# A minibinder against a DUF1667 domain-containing protein

Let us begin with a proline. It sat in a strand of our target, a DUF1667 domain-containing protein, just past a cluster of leucines.

Here is the target: MKKTHNYTCINCPLSCSLELTEEDGEVLEVRGADCKVGQKYAVEEFRNPRRTVSTTVRVQGGVLPLLPVVSAAPIPKALVREAVRTLAAVTVEAPVADGQVIYPDILGTGVDIIASRRLEAGVSG

And the starting binder, with three helices: MSPELEKVAKELARLMKELTAVMGKDPKKEKEVKAKVDKAFEKYVKLGGDEPEEFAEVMLEMD

Modelled complex:
Amino acid sequence: MKKTHNYTCINCPLSCSLELTEEDGEVLEVRGADCKVGQKYAVEEFRNPRRTVSTTVRVQGGVLPLLPVVSAAPIPKALVREAVRTLAAVTVEAPVADGQVIYPDILGTGVDIIASRRLEAGVSG
Amino acid sequence: MSPELEKVAKELARLMKELTAVMGKDPKKEKEVKAKVDKAFEKYVKLGGDEPEEFAEVMLEMD
């Protein structure tokens, strides 16, 4: 019935190891955090797990036909499949700058998808 | 997908996941992994990888 989840706090250089105990989705306790920031982080991560998304998009007119992209911040884990599939239908035109916004505000999350490398325009390759 | 292409696609996906895990945390490791991603990505494309839907499924399977 009770389940324990472990997190590493990413909000400060201490990187505290946190242990969250819950039952049927209700948070009972967070151990390992002496501060409110770490406790809040563990609860928020449990209730709304987030993941950085990475995949490829199609490129038109570039030296390569695909471009690797990454989310600028983690997005809700439940949206990752849809985000990846949405990006699979995206085409961008070369040239692409490193860090260029490829898809703003993916799925209404407020998170942009950016290029994880530059890609030059080229003759058809 | 050919077996060779599939092997490289899985390696690329693994490296891309590794990159997301170190981004913003370890600049030396981030640079090292990014170089590996770039090499695997170009190999994937050279072997005929050109369908983002196909690669997306590889990424989603690598949970």

Every structure here, and every gain, loss or tie, was computed rather than measured. Each variant was made from, and compared with, the best design so far, the parent. Substitutions always refer to the binder.

## Helix 3 and the loop before it

We began with D50N and L60H. The binder's loop residue D50 hydrogen-bonded through its backbone to target R58 and touched P65; L60, in helix 3, lay against target R81, V84 and R85. The variant underperformed in silico. N50 lost those contacts and H60 kept only R81, so either loss could have mattered.

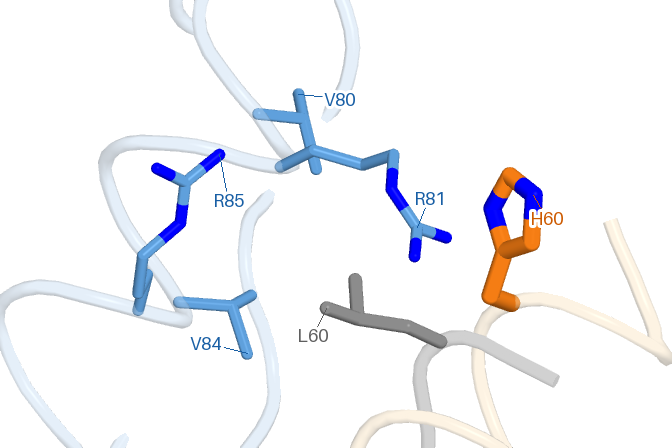
L60H beside target V80, R81, V84 and R85, with the old side chain gray, the new orange and target residues blue. These views use one predicted model apiece and draw its polar contacts as dashes; a bond that most other predictions lack is treated as absent in the text.

Next came G49D and E57Q. The loop glycine grazed target P65 and L66, while E57, in helix 3, formed a salt bridge with target R85. Predicted binding was weaker. D49 only brushed L66, and neutral Q57 lost the bridge, a plausible cost.

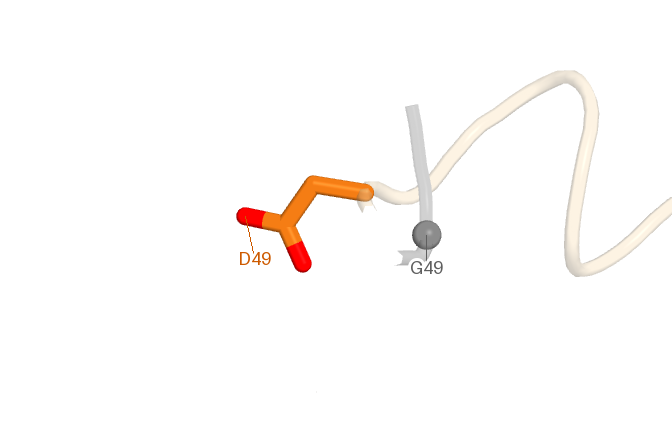
G49D, with no target residue close enough to draw.

F41K and M59W replaced a helix 2 ring resting on target L64, L66, L67 and P68, and a helix 3 methionine touching target S54. The pair was predicted to destabilize the complex severely. No reliable pose emerged; putting charge against that hydrophobic patch was one possible cause.

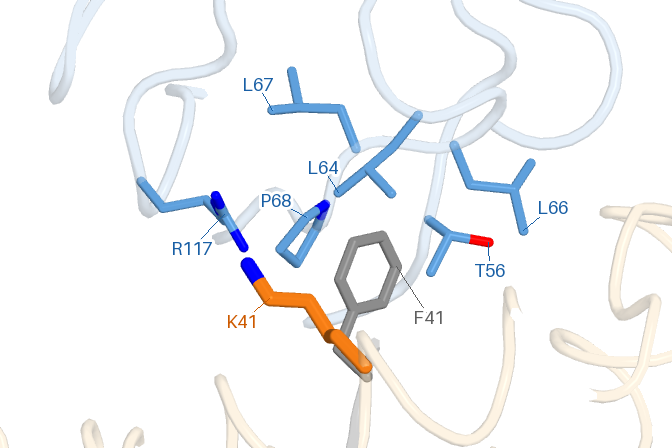
F41K laid onto the parent's pose, near target L64, L66, L67 and P68.

Then came T20E and L60I. T20, in helix 1, touched target T52, and L60 met the target helix. The modelled interface improved, and this became the parent. I60 kept the leucine's partners, while E20 reached along target T52, V53 and S54, hydrogen-bonding to the serine's backbone and side chain. Those bonds offered a likely explanation, though the substitutions arrived together.

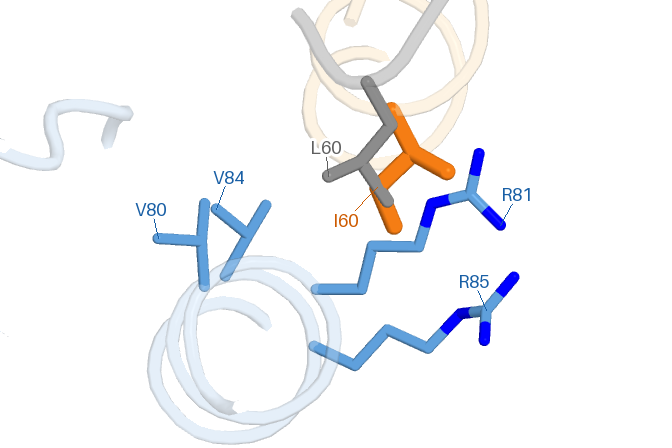
L60I beside target V80, R81, V84 and R85.

G49I and M59T altered light contacts: G49 with target P65 and L66, M59 with target S54, T55 and V84. This variant underperformed badly in silico and could not be placed with confidence. Perhaps the loop needed glycine's flexibility, or helix 3 its methionine.

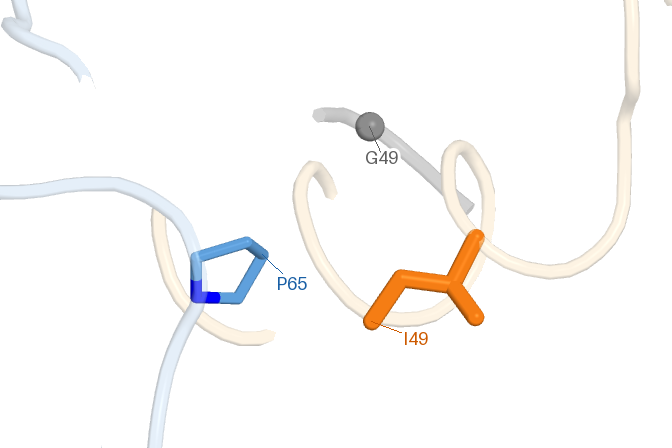
G49I laid onto the parent's pose, near target P65.

## Helix 1 and the target strand

Consider E20H with A56S. E20 held target S54, while A56, in helix 3, skimmed target T55, V84 and A88. Predicted binding was much weaker. Although S56 gained a hydrogen bond to T55, H20 lost the bond to the S54 backbone, which a carboxylate probably accepted more readily.

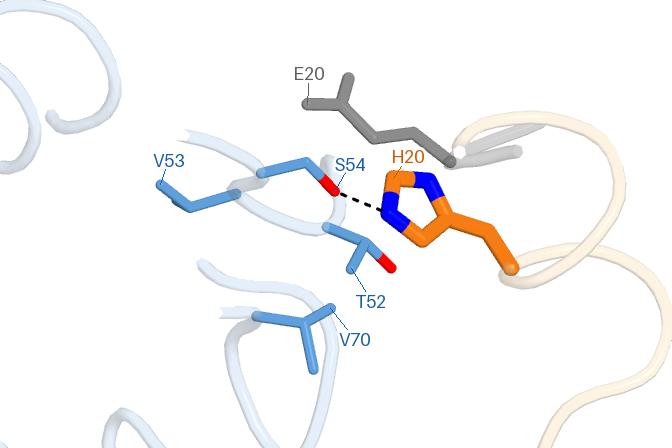
E20H beside target T52, V53, S54 and V70.

E20T and D50G changed the binder's links to target S54 and R58, respectively. The modelled interface deteriorated. T20 touched only target T52, and G50 lost its backbone bond. A new salt bridge from binder E51 to R58 apparently could not compensate.

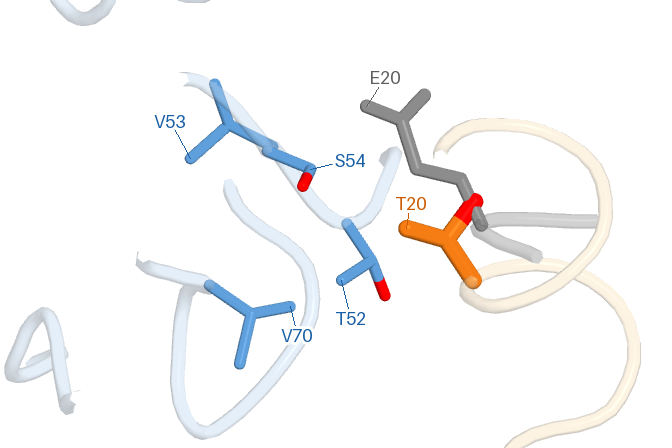
E20T beside target T52, V53, S54 and V70.

E20S again replaced the partner of target S54, now with E51W at a loop position grazing target R58 and L66. In silico, the variant underperformed by a wide margin. W51 made little contact, and S20 bonded to the side chain of S54 but seemed too short to reach its backbone.

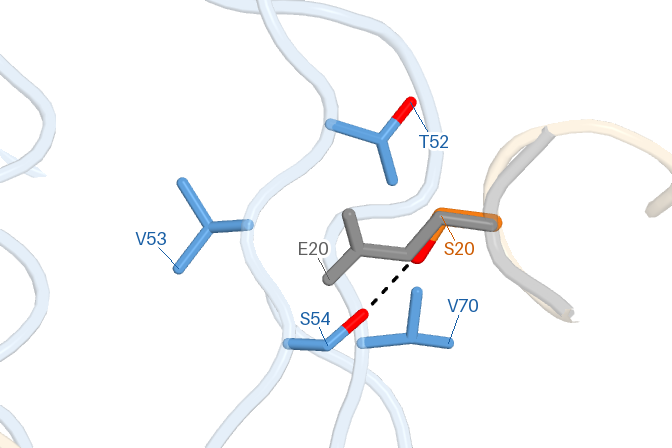
E20S near target T52, V53, S54 and V70, with the parent laid onto the new pose.

## The target helix and the leucine patch

With D50T and I60L, we returned to the loop residue contacting target R58 and P65, and the isoleucine against target R81, V84 and R85. The substitutions were predicted to destabilize the complex. T50 lost the bond to R58, perhaps the main cost, and L60 lost contact with R85.

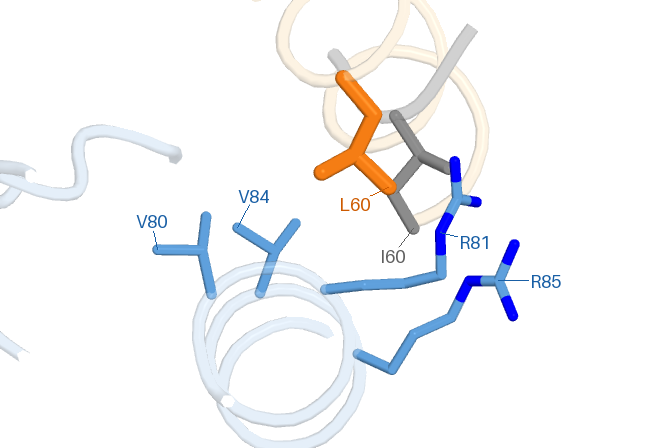
I60L beside target V80, R81, V84 and R85.

M16T and F41M followed. M16, in helix 1, rested on target S54 and T55; F41 covered target L64, L66, P68 and R117. The modelled interface deteriorated sharply. T16 kept only S54, and M41 only L66 and P68, suggesting thinner packing under both helices.

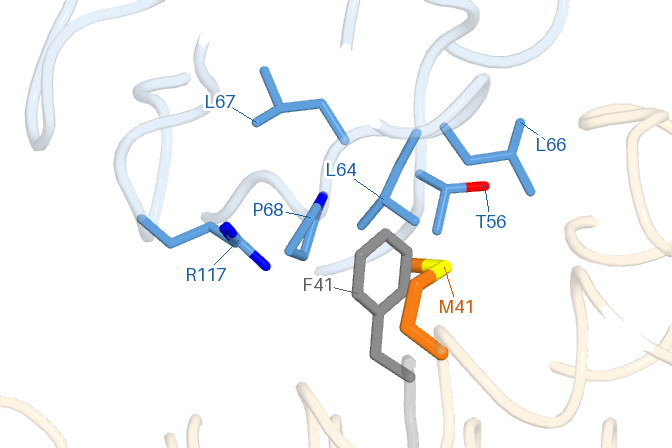
F41M among target L64, L66, P68 and R117.

What about M16R with A56Y? The methionine lay against target S54 and T55, and the alanine brushed target T55, V84 and A88. Predicted binding was far weaker. Without a dependable pose, we could only suspect that larger side chains crowded the strand.

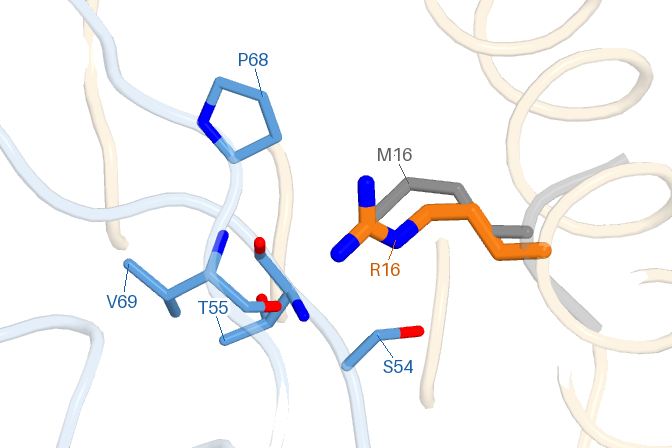
M16R laid onto the parent's pose, near target S54, T55, P68 and V69.

D50Y and E53S replaced the loop's partner for target R58 and P65, and a helix 3 glutamate touching target A88. The variant underperformed heavily in silico. Y50 kept P65 but lost the backbone bond, and S53 scarcely reached A88. Removing negative charge near R58 may have added to the cost.

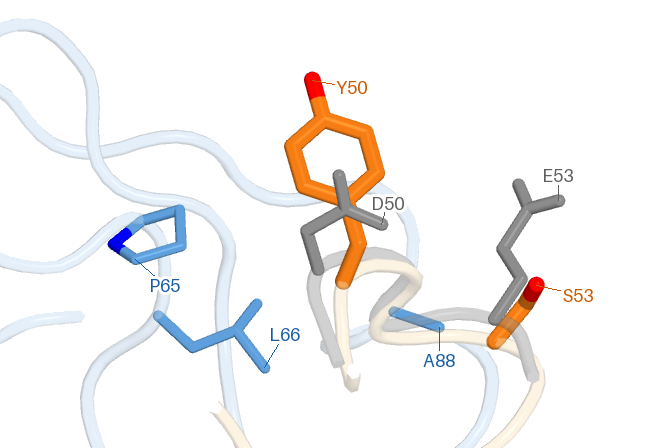
D50Y and E53S with target P65, L66 and A88.

Next were K7R and F41L. K7, in helix 1, had no lasting target contact, whereas F41 sat on the leucine patch. This variant outperformed the parent in silico and replaced it. R7 remained unengaged, and L41 touched just target L64 and P68. Elsewhere, binder M16 reached P68, and binder D38 and E51 formed salt bridges with target R117 and R58, although binder E42 lost its bridge to R117. Leucine may have let the binder settle differently while keeping the patch covered, but its effect was not isolated.

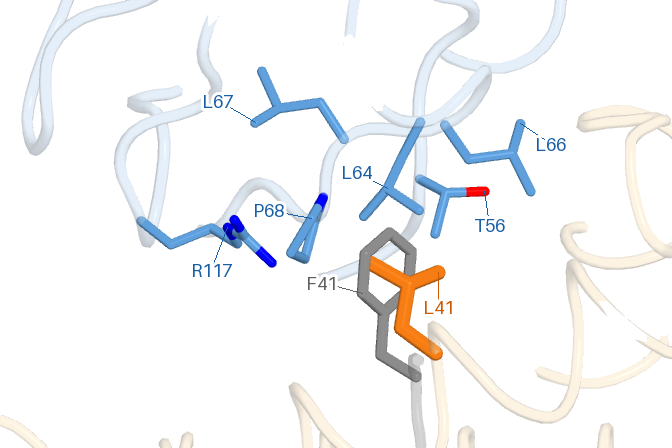
F41L among target L64, L66, P68 and R117.

## The loop facing target R58

A40Q changed a helix 2 residue without steady contacts, while D50N revisited the partner of target R58 and P65. Predicted binding was essentially unchanged. Q40 found no partner, and this time N50 kept the backbone bond to R58, suggesting that the bond mattered more than the charge.

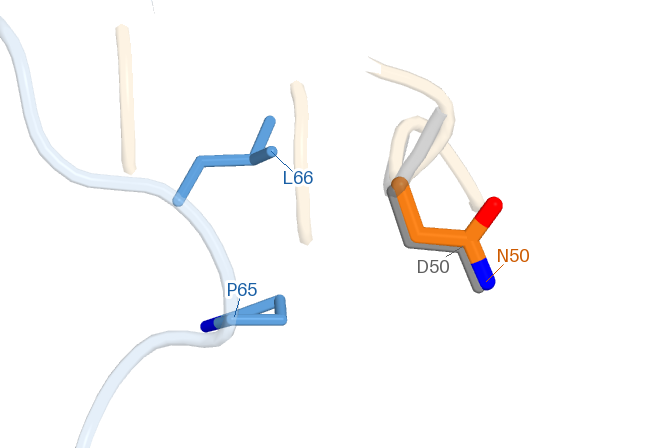
D50N beside target P65 and L66.

E51K reversed a charge paired with target R58, and I60L altered the residue against target R81, V84 and R85. In silico, the variant roughly matched the parent. The salt bridge and the R85 contact both disappeared, so neither seemed essential.

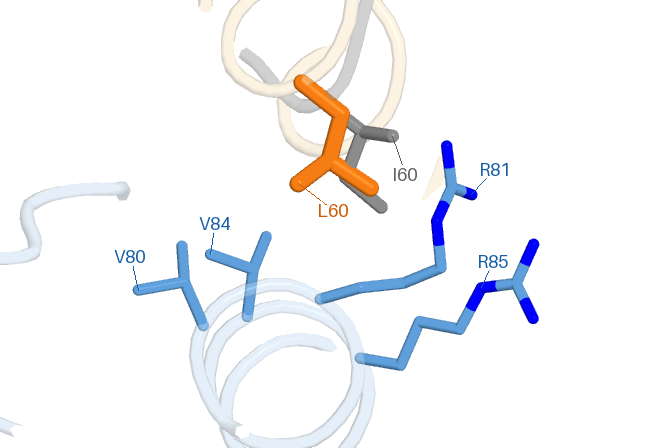
I60L against target V80, R81, V84 and R85.

L41R and D50G replaced the leucine on target L64 and P68, and the aspartate bonded to target R58. They were predicted to destabilize the complex greatly. R41 gained hydrogen bonds to the target backbone at L66 and R118, but G50 lost R58, and binder E20 lost the backbone of target S54. A charge on the hydrophobic patch and a looser loop may both have disturbed the fit.

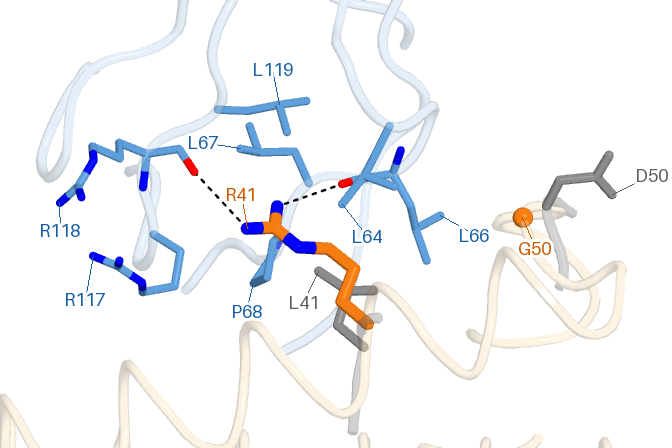
L41R and D50G with target L64, L66, P68 and R118.

## Along helix 1

V8A and K17F changed helix 1 residues that made no steady contact with the target. Predicted binding was stronger, and both were carried forward. A8 remained unengaged and F17 merely grazed target R51, so their contacts explained little. The effect may have been indirect: binder E20, L41 and P52 gained packing against target V53, L66 and V57, respectively.

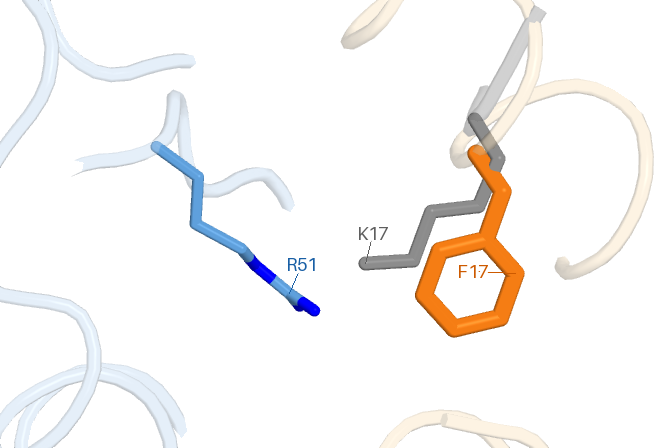
K17F beside target R51.

E20N and F55L replaced the glutamate spanning target T52 to S54, and a helix 3 ring lying on target T55 and T56. The modelled interface deteriorated markedly. N20 kept only the side-chain bond to S54, and L55 only its contact with T56. Both replacements probably lacked the necessary reach.

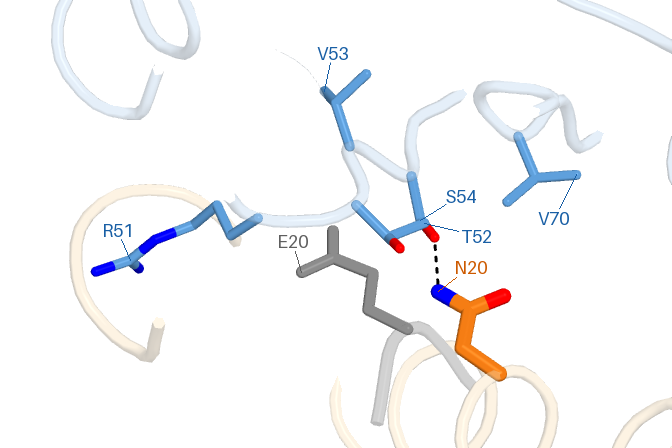
E20N beside target T52, V53, S54 and V70.

## The whole interface

The best design carried K7R, V8A, K17F, T20E, F41L and L60I. It far outperformed the start in silico, with a confidently predicted interface.

Its sequence was: MSPELERAAKELARLMFELEAVMGKDPKKEKEVKAKVDKALEKYVKLGGDEPEEFAEVMIEMD

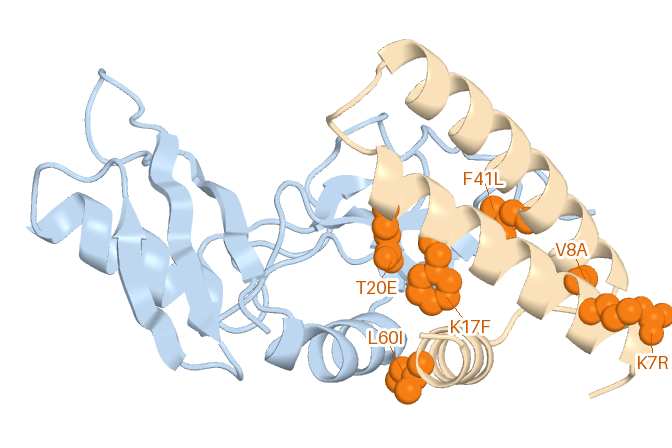
The final complex, with the target pale blue, the binder pale orange and side chains differing from the start as orange spheres.

So what did this target want? Substitutions came in pairs, so these lessons remain inferences. Along the target strand, the predictions favored glutamate at binder position 20, reaching both backbone and side chain of target S54, with binder M16 and F55 supplying broad hydrophobic packing. On the patch around target P68, they favored leucine at position 41. Against the target helix, they favored a small residue at 56 and isoleucine or leucine at 60.

They also favored a loop that retained G49 and the backbone bond from position 50 to target R58, with acidic binder residues such as E53 and E57 facing target arginines. The choices to avoid, by these predictions, were positive charge at 41, shorter side chains at 20, bulk at 56, and loop substitutions that gave up the backbone bond to R58.